Substitutions in a minibinder against the sulfur carrier protein ThiS

Target sequence: MQITINGETRSLAEGLDVAGLVAELGLTPDGIAVAVDHAVVARGRWQGRTLDDGAQVEIVTAMQGG

Starting design, 88 residues: DGEVLAFLQRQTKRVVRGESQELQDAIAFVLKNMFYQNEHRIRRENPGISKEALRKALYKVVAELSLRFLGKIPGYQDVKAEIEAKAQ

Folding the sequences together gives this model.
Amino acid sequence: MQITINGETRSLAEGLDVAGLVAELGLTPDGIAVAVDHAVVARGRWQGRTLDDGAQVEIVTAMQGG
Amino acid sequence: DGEVLAFLQRQTKRVVRGESQELQDAIAFVLKNMFYQNEHRIRRENPGISKEALRKALYKVVAELSLRFLGKIPGYQDVKAEIEAKAQ
């Protein structure tokens, strides 16, 4: 499937959820926030939140040192 | 300064207070980091920017960027409108 992450399109495996995406990107769950299709997804909801083809994902990371 | 961030957090809390605490915390994290990242960028790109010009630029940038994370949060379009009014 094709998804957009911070404005850049990527090809990813079908059936990936937000937790799997964070792991795929090599990001630690601490110090980030994720939004799918313009709505923030709480960390406890990442597992099981399946990404659909064409999903728009925005990821915010903490500033360095924080 | 912190006046912009305090305004953002106050107005956003009005529309998300019915959500879970975990979601409210995630939204607050988004606002805080979006604000500081853009404040650092604007200061770097505009050395010597006045306090007033920085504040107006921050309101404008936040109004545009916050929709990427919060645009479908119920009631957030009203918050965006208030932010845009501050940018003028």

The site on ThiS comprised strand residues I32–A35 and E58–T61, the loop and helix spanning H38–G44, and the tail from A62 onward. Helix 2 of the binder lay across this largely nonpolar surface, while helix 3 and the following loop met the region around target H38 and E58.

All structures and changes in binding described here were computed rather than measured. Each trial altered the best design so far, termed the working design.

1. F69Y added a hydroxyl to a helix 3 residue that contacted target A35, E58, I59 and V60 and shared a backbone hydrogen bond with target V40. The predicted outcome against the starting design was a gain, and Y69 was carried forward. The tyrosine lay against target H38 and E58 and hydrogen-bonded to the latter. That bond may have helped, although contacts along binder helix 2 also shifted.

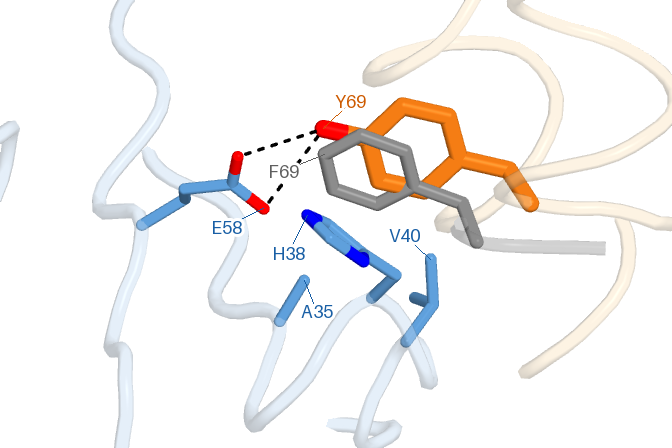
F69Y with the old binder laid onto the new pose, showing the old side chain in gray, the new in orange, and target A35, H38, V40 and E58 in blue. Here and below, any dashes link polar atoms that lie close in one sampled model; the text follows the consensus of the predictions, so the two can differ.

2. H40F replaced a helix 2 histidine that grazed target G66. Relative to the working design, modelled binding was essentially unchanged, and H40 stayed. The phenylalanine rested on target M63 while binder N33 lost target V60, possibly an even exchange.

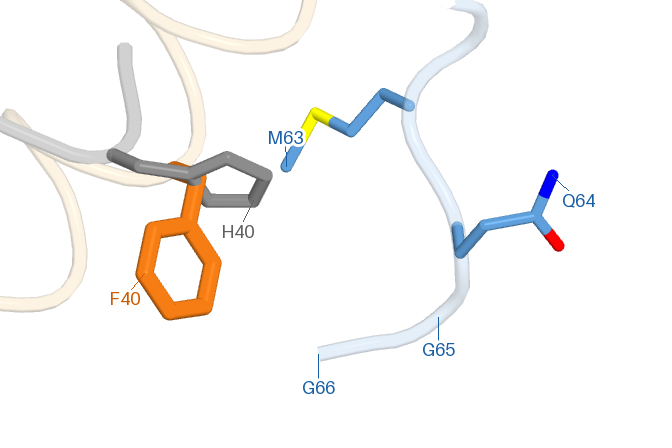
H40F beside target M63, Q64, G65 and G66.

3. F29R put arginine in place of a helix 2 ring that touched target I32, A33, V60, T61 and A62. The substitution severely impaired predicted binding and was discarded. No reliable pose emerged, but this nonpolar patch presumably suited a broad aromatic ring far better than a charged group.

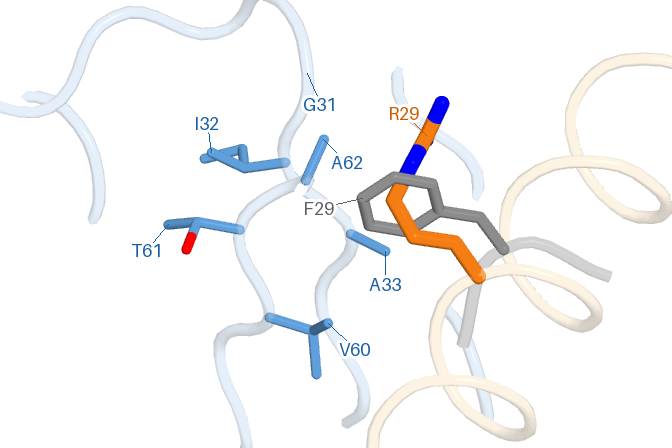
F29R with target G31–A33 and V60–A62.

4. Y36I exchanged a helix 2 tyrosine lying against target M63 for a branched aliphatic residue. The computed outcome was neutral, so Y36 remained. Isoleucine also reached the methionine, suggesting that this contact did not require a ring.

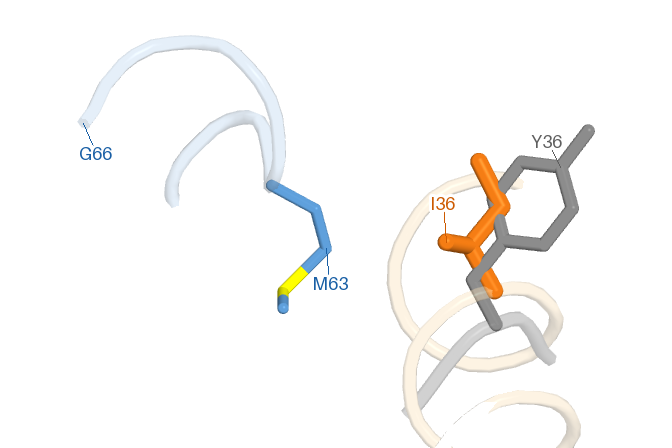
Y36I near target M63 and G66.

5. N33A shortened a helix 2 residue that contacted target V60 and A62 and hydrogen-bonded to the backbone of target M63. Predicted binding held steady, and N33 was retained. Alanine only skimmed target V60 and T61, but a new contact between binder M34 and target V60 may have compensated.

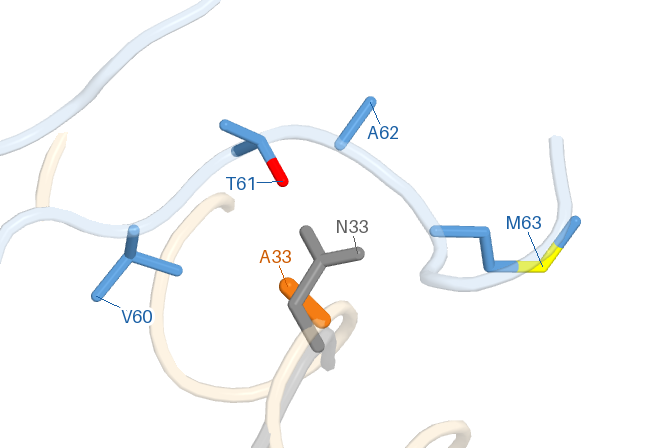
N33A alongside target V60, T61, A62 and M63.

6. K72H altered the loop after helix 3, where lysine made marginal contact with target D37. The substitution strengthened modelled binding and entered the working design. Histidine settled against target A39, and binder H40 gained contact with target M63. The compact ring probably fitted the target loop better than the flexible lysine had.

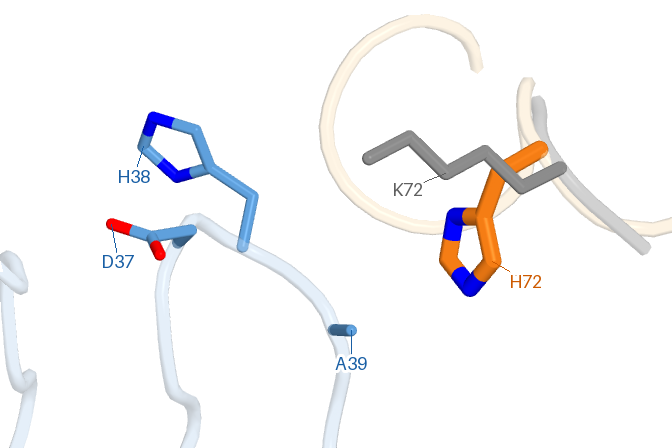
K72H facing target D37, H38 and A39.

7. L23I moved the branch point of a helix 2 side chain that touched target V40 and A42. The predicted result was a large loss, and L23 was kept. Isoleucine reached only target A42, while binder Y69 lost target E58 and binder Y36 lost target Q64. Branching nearer the backbone apparently disturbed the fit well beyond this position.

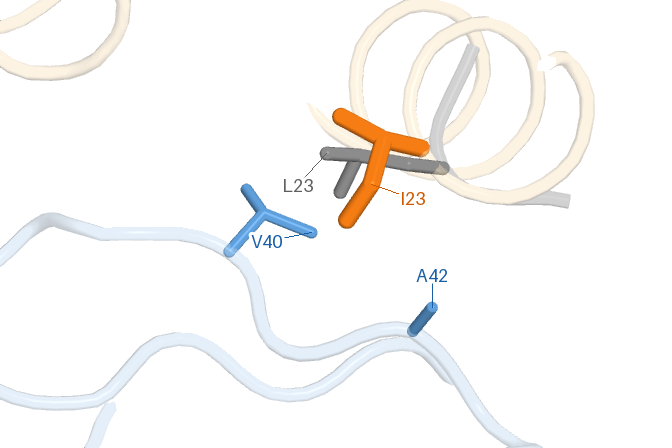
L23I next to target V40 and A42.

8. R68K preserved the positive charge of a helix 3 residue resting on target H38. Computed binding deteriorated sharply, so R68 stayed. Lysine contacted target E58 and formed a backbone hydrogen bond with target H38. Binder Q37 and Y69 gained contacts, whereas binder F29, V30 and Y36 lost some. Arginine's flat guanidinium group may have supported a better overall pose.

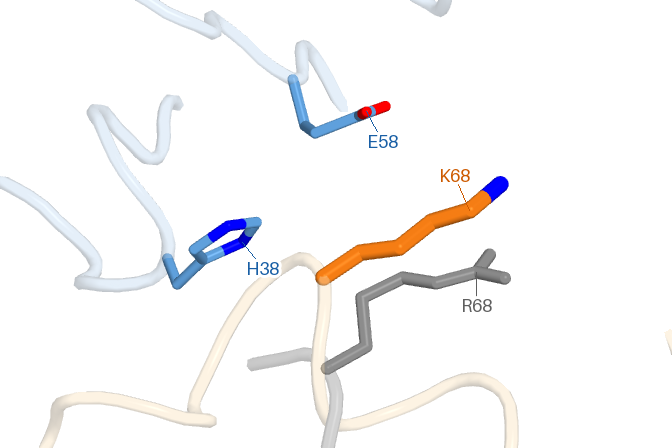
R68K with target H38 and E58, the old binder superimposed on the new pose.

9. Y36W enlarged a ring that by then lay along target M63, Q64 and G65. The substitution scarcely altered predicted binding and was not adopted. Tryptophan merely brushed target M63, which suggested that these tail contacts contributed little.

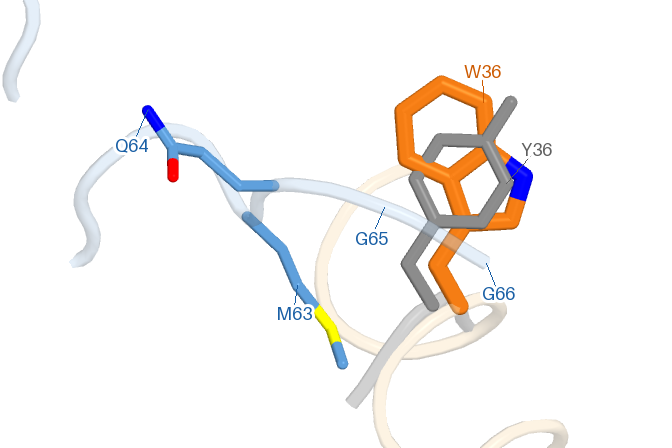
Y36W beside the target tail, M63–G66.

10. V30F introduced a ring on helix 2 where valine touched target V40 and V60. The modelled outcome was a gain, and F30 joined the working design. Phenylalanine kept both contacts and added target A33, V34, A35 and E58. Fuller coverage of the strands likely outweighed the loss of the hydrogen bond between binder Y69 and target E58.

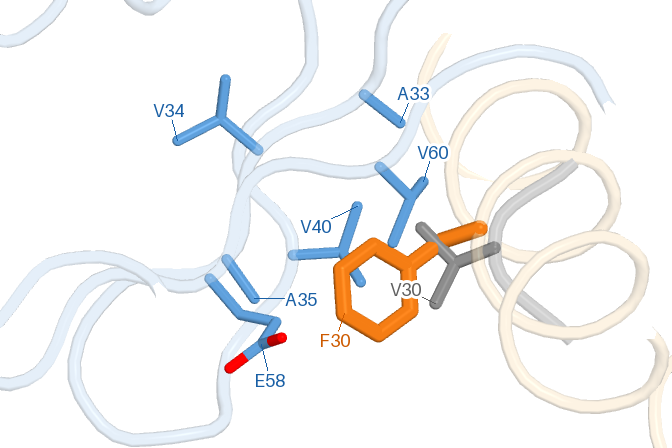
V30F among target A33–A35, V40, E58 and V60.

11. F30Y added a hydroxyl to the ring covering target A33–A35, V40, E58 and V60. Predicted binding weakened, and F30 was retained. Binder Y30 and Y69 both hydrogen-bonded to target E58, but the new ring lost target V34 and neighbouring packing thinned. The bonds perhaps failed to repay the cost of placing a polar group in a mostly nonpolar space.

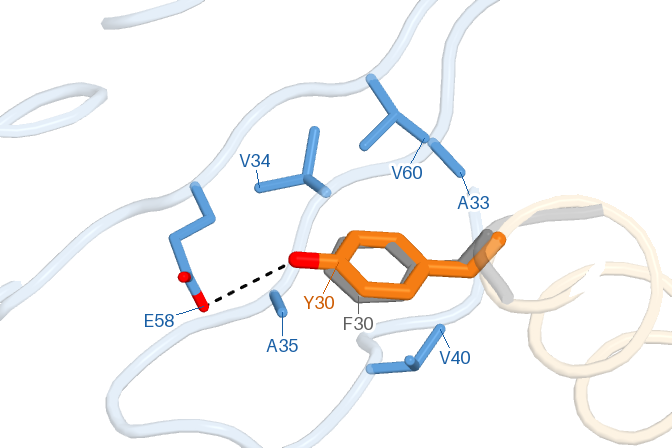
F30Y with target A33–A35, V40, E58 and V60.

12. E22D shortened a helix 2 glutamate that contacted target A42 and hydrogen-bonded to the backbone of target G44. The substitution left computed binding about the same, and E22 stayed. Aspartate lost the bond and only grazed target A42. The retained negative charge, near target R43, may have mattered more than either contact.

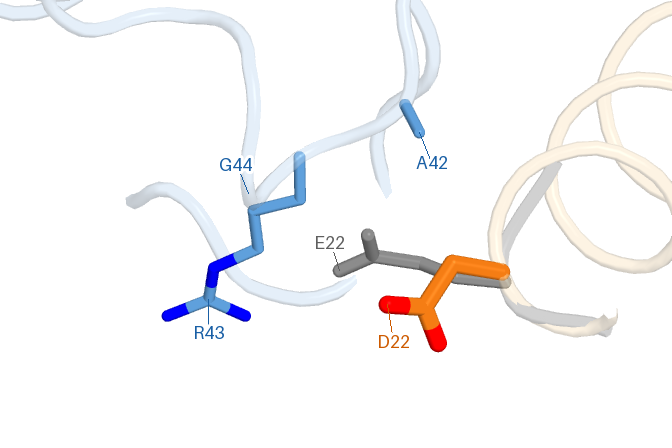
E22D near target A42, R43 and G44.

13. E22R reversed the charge of the same glutamate, the partner of target A42 and G44. The predicted outcome was a heavy loss, and the substitution was dropped. Arginine hardly reached target A42, and binder F29 lost target V60. Repulsion from target R43 was a plausible cause.

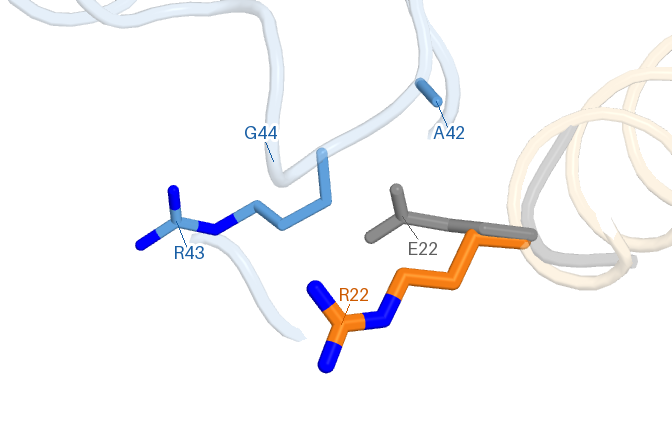
E22R beside target A42, R43 and G44.

14. M34K placed a positive charge on helix 2 where methionine touched target E58 and V60. Modelled binding remained level, so M34 was kept. Lysine formed a salt bridge with target E58 and still contacted target V60. The cost of stripping water from the charges may have cancelled their attraction.

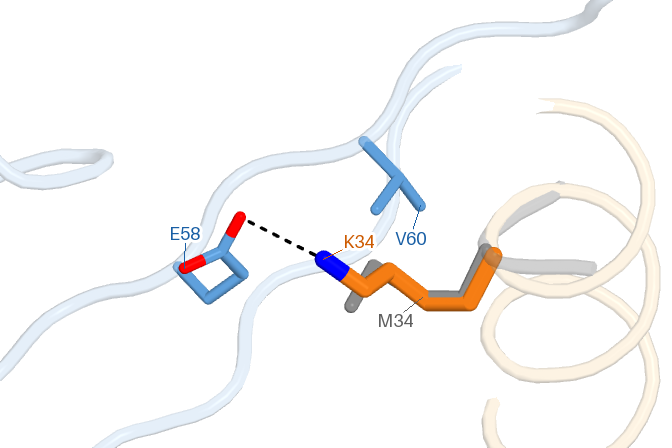
M34K facing target E58 and V60.

15. H40K replaced the histidine that now rested on target M63. The substitution made no appreciable difference to predicted binding and was set aside. Lysine made only glancing contact with the methionine, consistent with a permissive position at the edge of the interface.

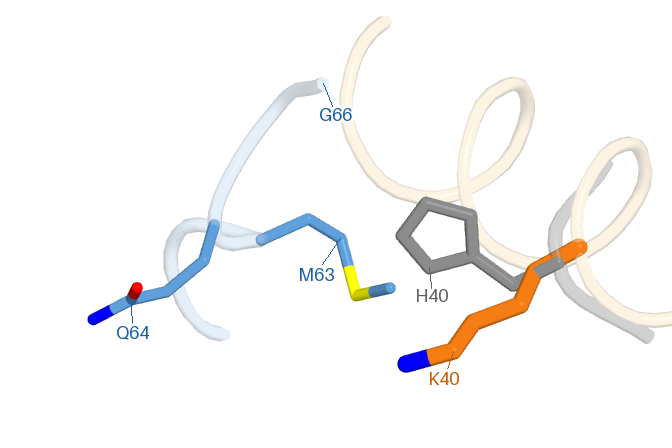
H40K with target M63, Q64 and G66.

16. E22L put a nonpolar side chain in place of the glutamate that engaged target A42 and G44. The computed result was a loss, and E22 remained. Leucine lacked the hydrogen bond and only brushed target A42. Since aspartate had done the same without penalty, the missing charge was the likelier explanation.

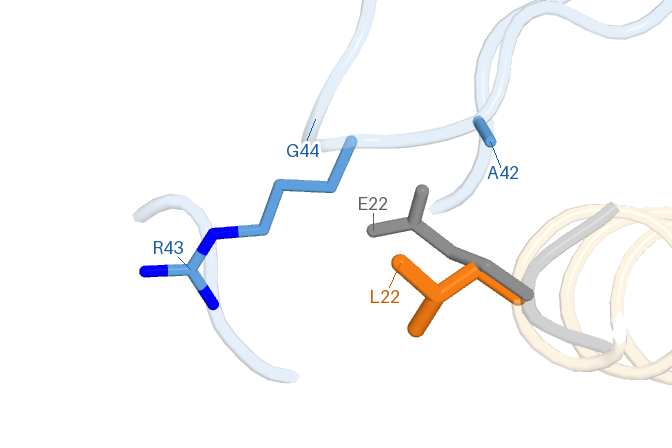
E22L alongside target A42, R43 and G44.

17. F29I exchanged the ring spanning target G31–A33 and V60–A62 for a smaller hydrophobic group. Predicted binding declined, and F29 was kept. Isoleucine touched only target A33, and binder N33 and Y36 lost their interactions with target M63. Hydrophobicity alone seemed insufficient without the ring's breadth.

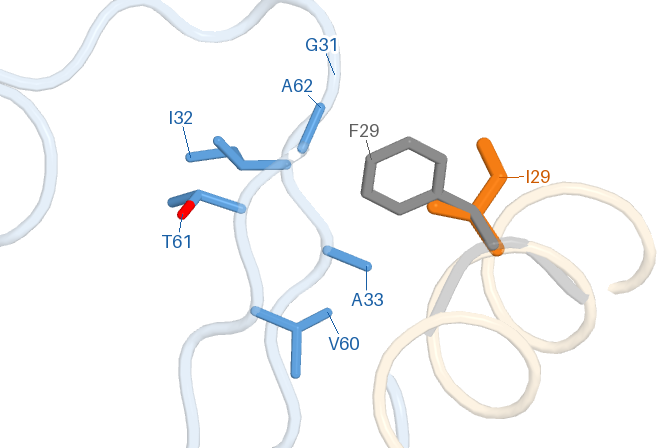
F29I among target G31–A33 and V60–A62.

The best design was V30F + F69Y + K72H. Its interface was modelled with confidence, and its predicted binding was far better than that of the starting design.

Final sequence: DGEVLAFLQRQTKRVVRGESQELQDAIAFFLKNMFYQNEHRIRRENPGISKEALRKALYKVVAELSLRYLGHIPGYQDVKAEIEAKAQ

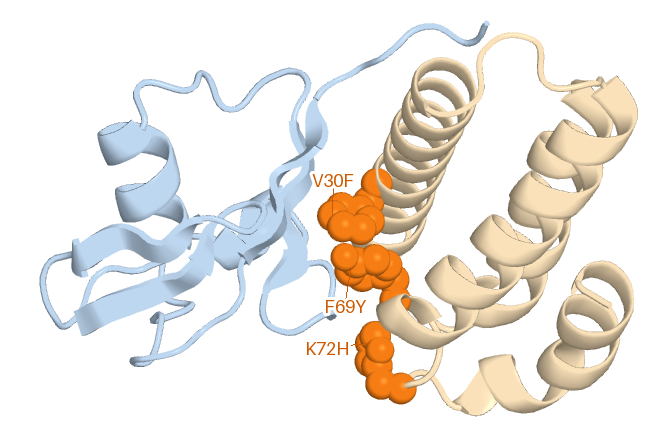
The final complex, with ThiS in pale blue, the binder in pale orange and the side chains that differ from the start as orange spheres.

Overall, the predictions favored phenylalanines at binder positions 29 and 30 to cover the ThiS strands, and leucine at 23 against target V40 and A42. Around target H38 and A39 they favored binder R68, Y69 and H72, and near target R43 an acidic residue at binder position 22. Binder positions 33, 34, 36 and 40 tolerated the substitutions tried, and even a new salt bridge brought no clear predicted benefit.

The predictions argued against a charged or smaller side chain at binder position 29, a hydroxyl on the ring at 30, and a nonpolar or, especially, positive residue at 22. They also strongly disfavored the seemingly conservative L23I and R68K, suggesting that these positions needed a particular shape as well as the appropriate chemistry.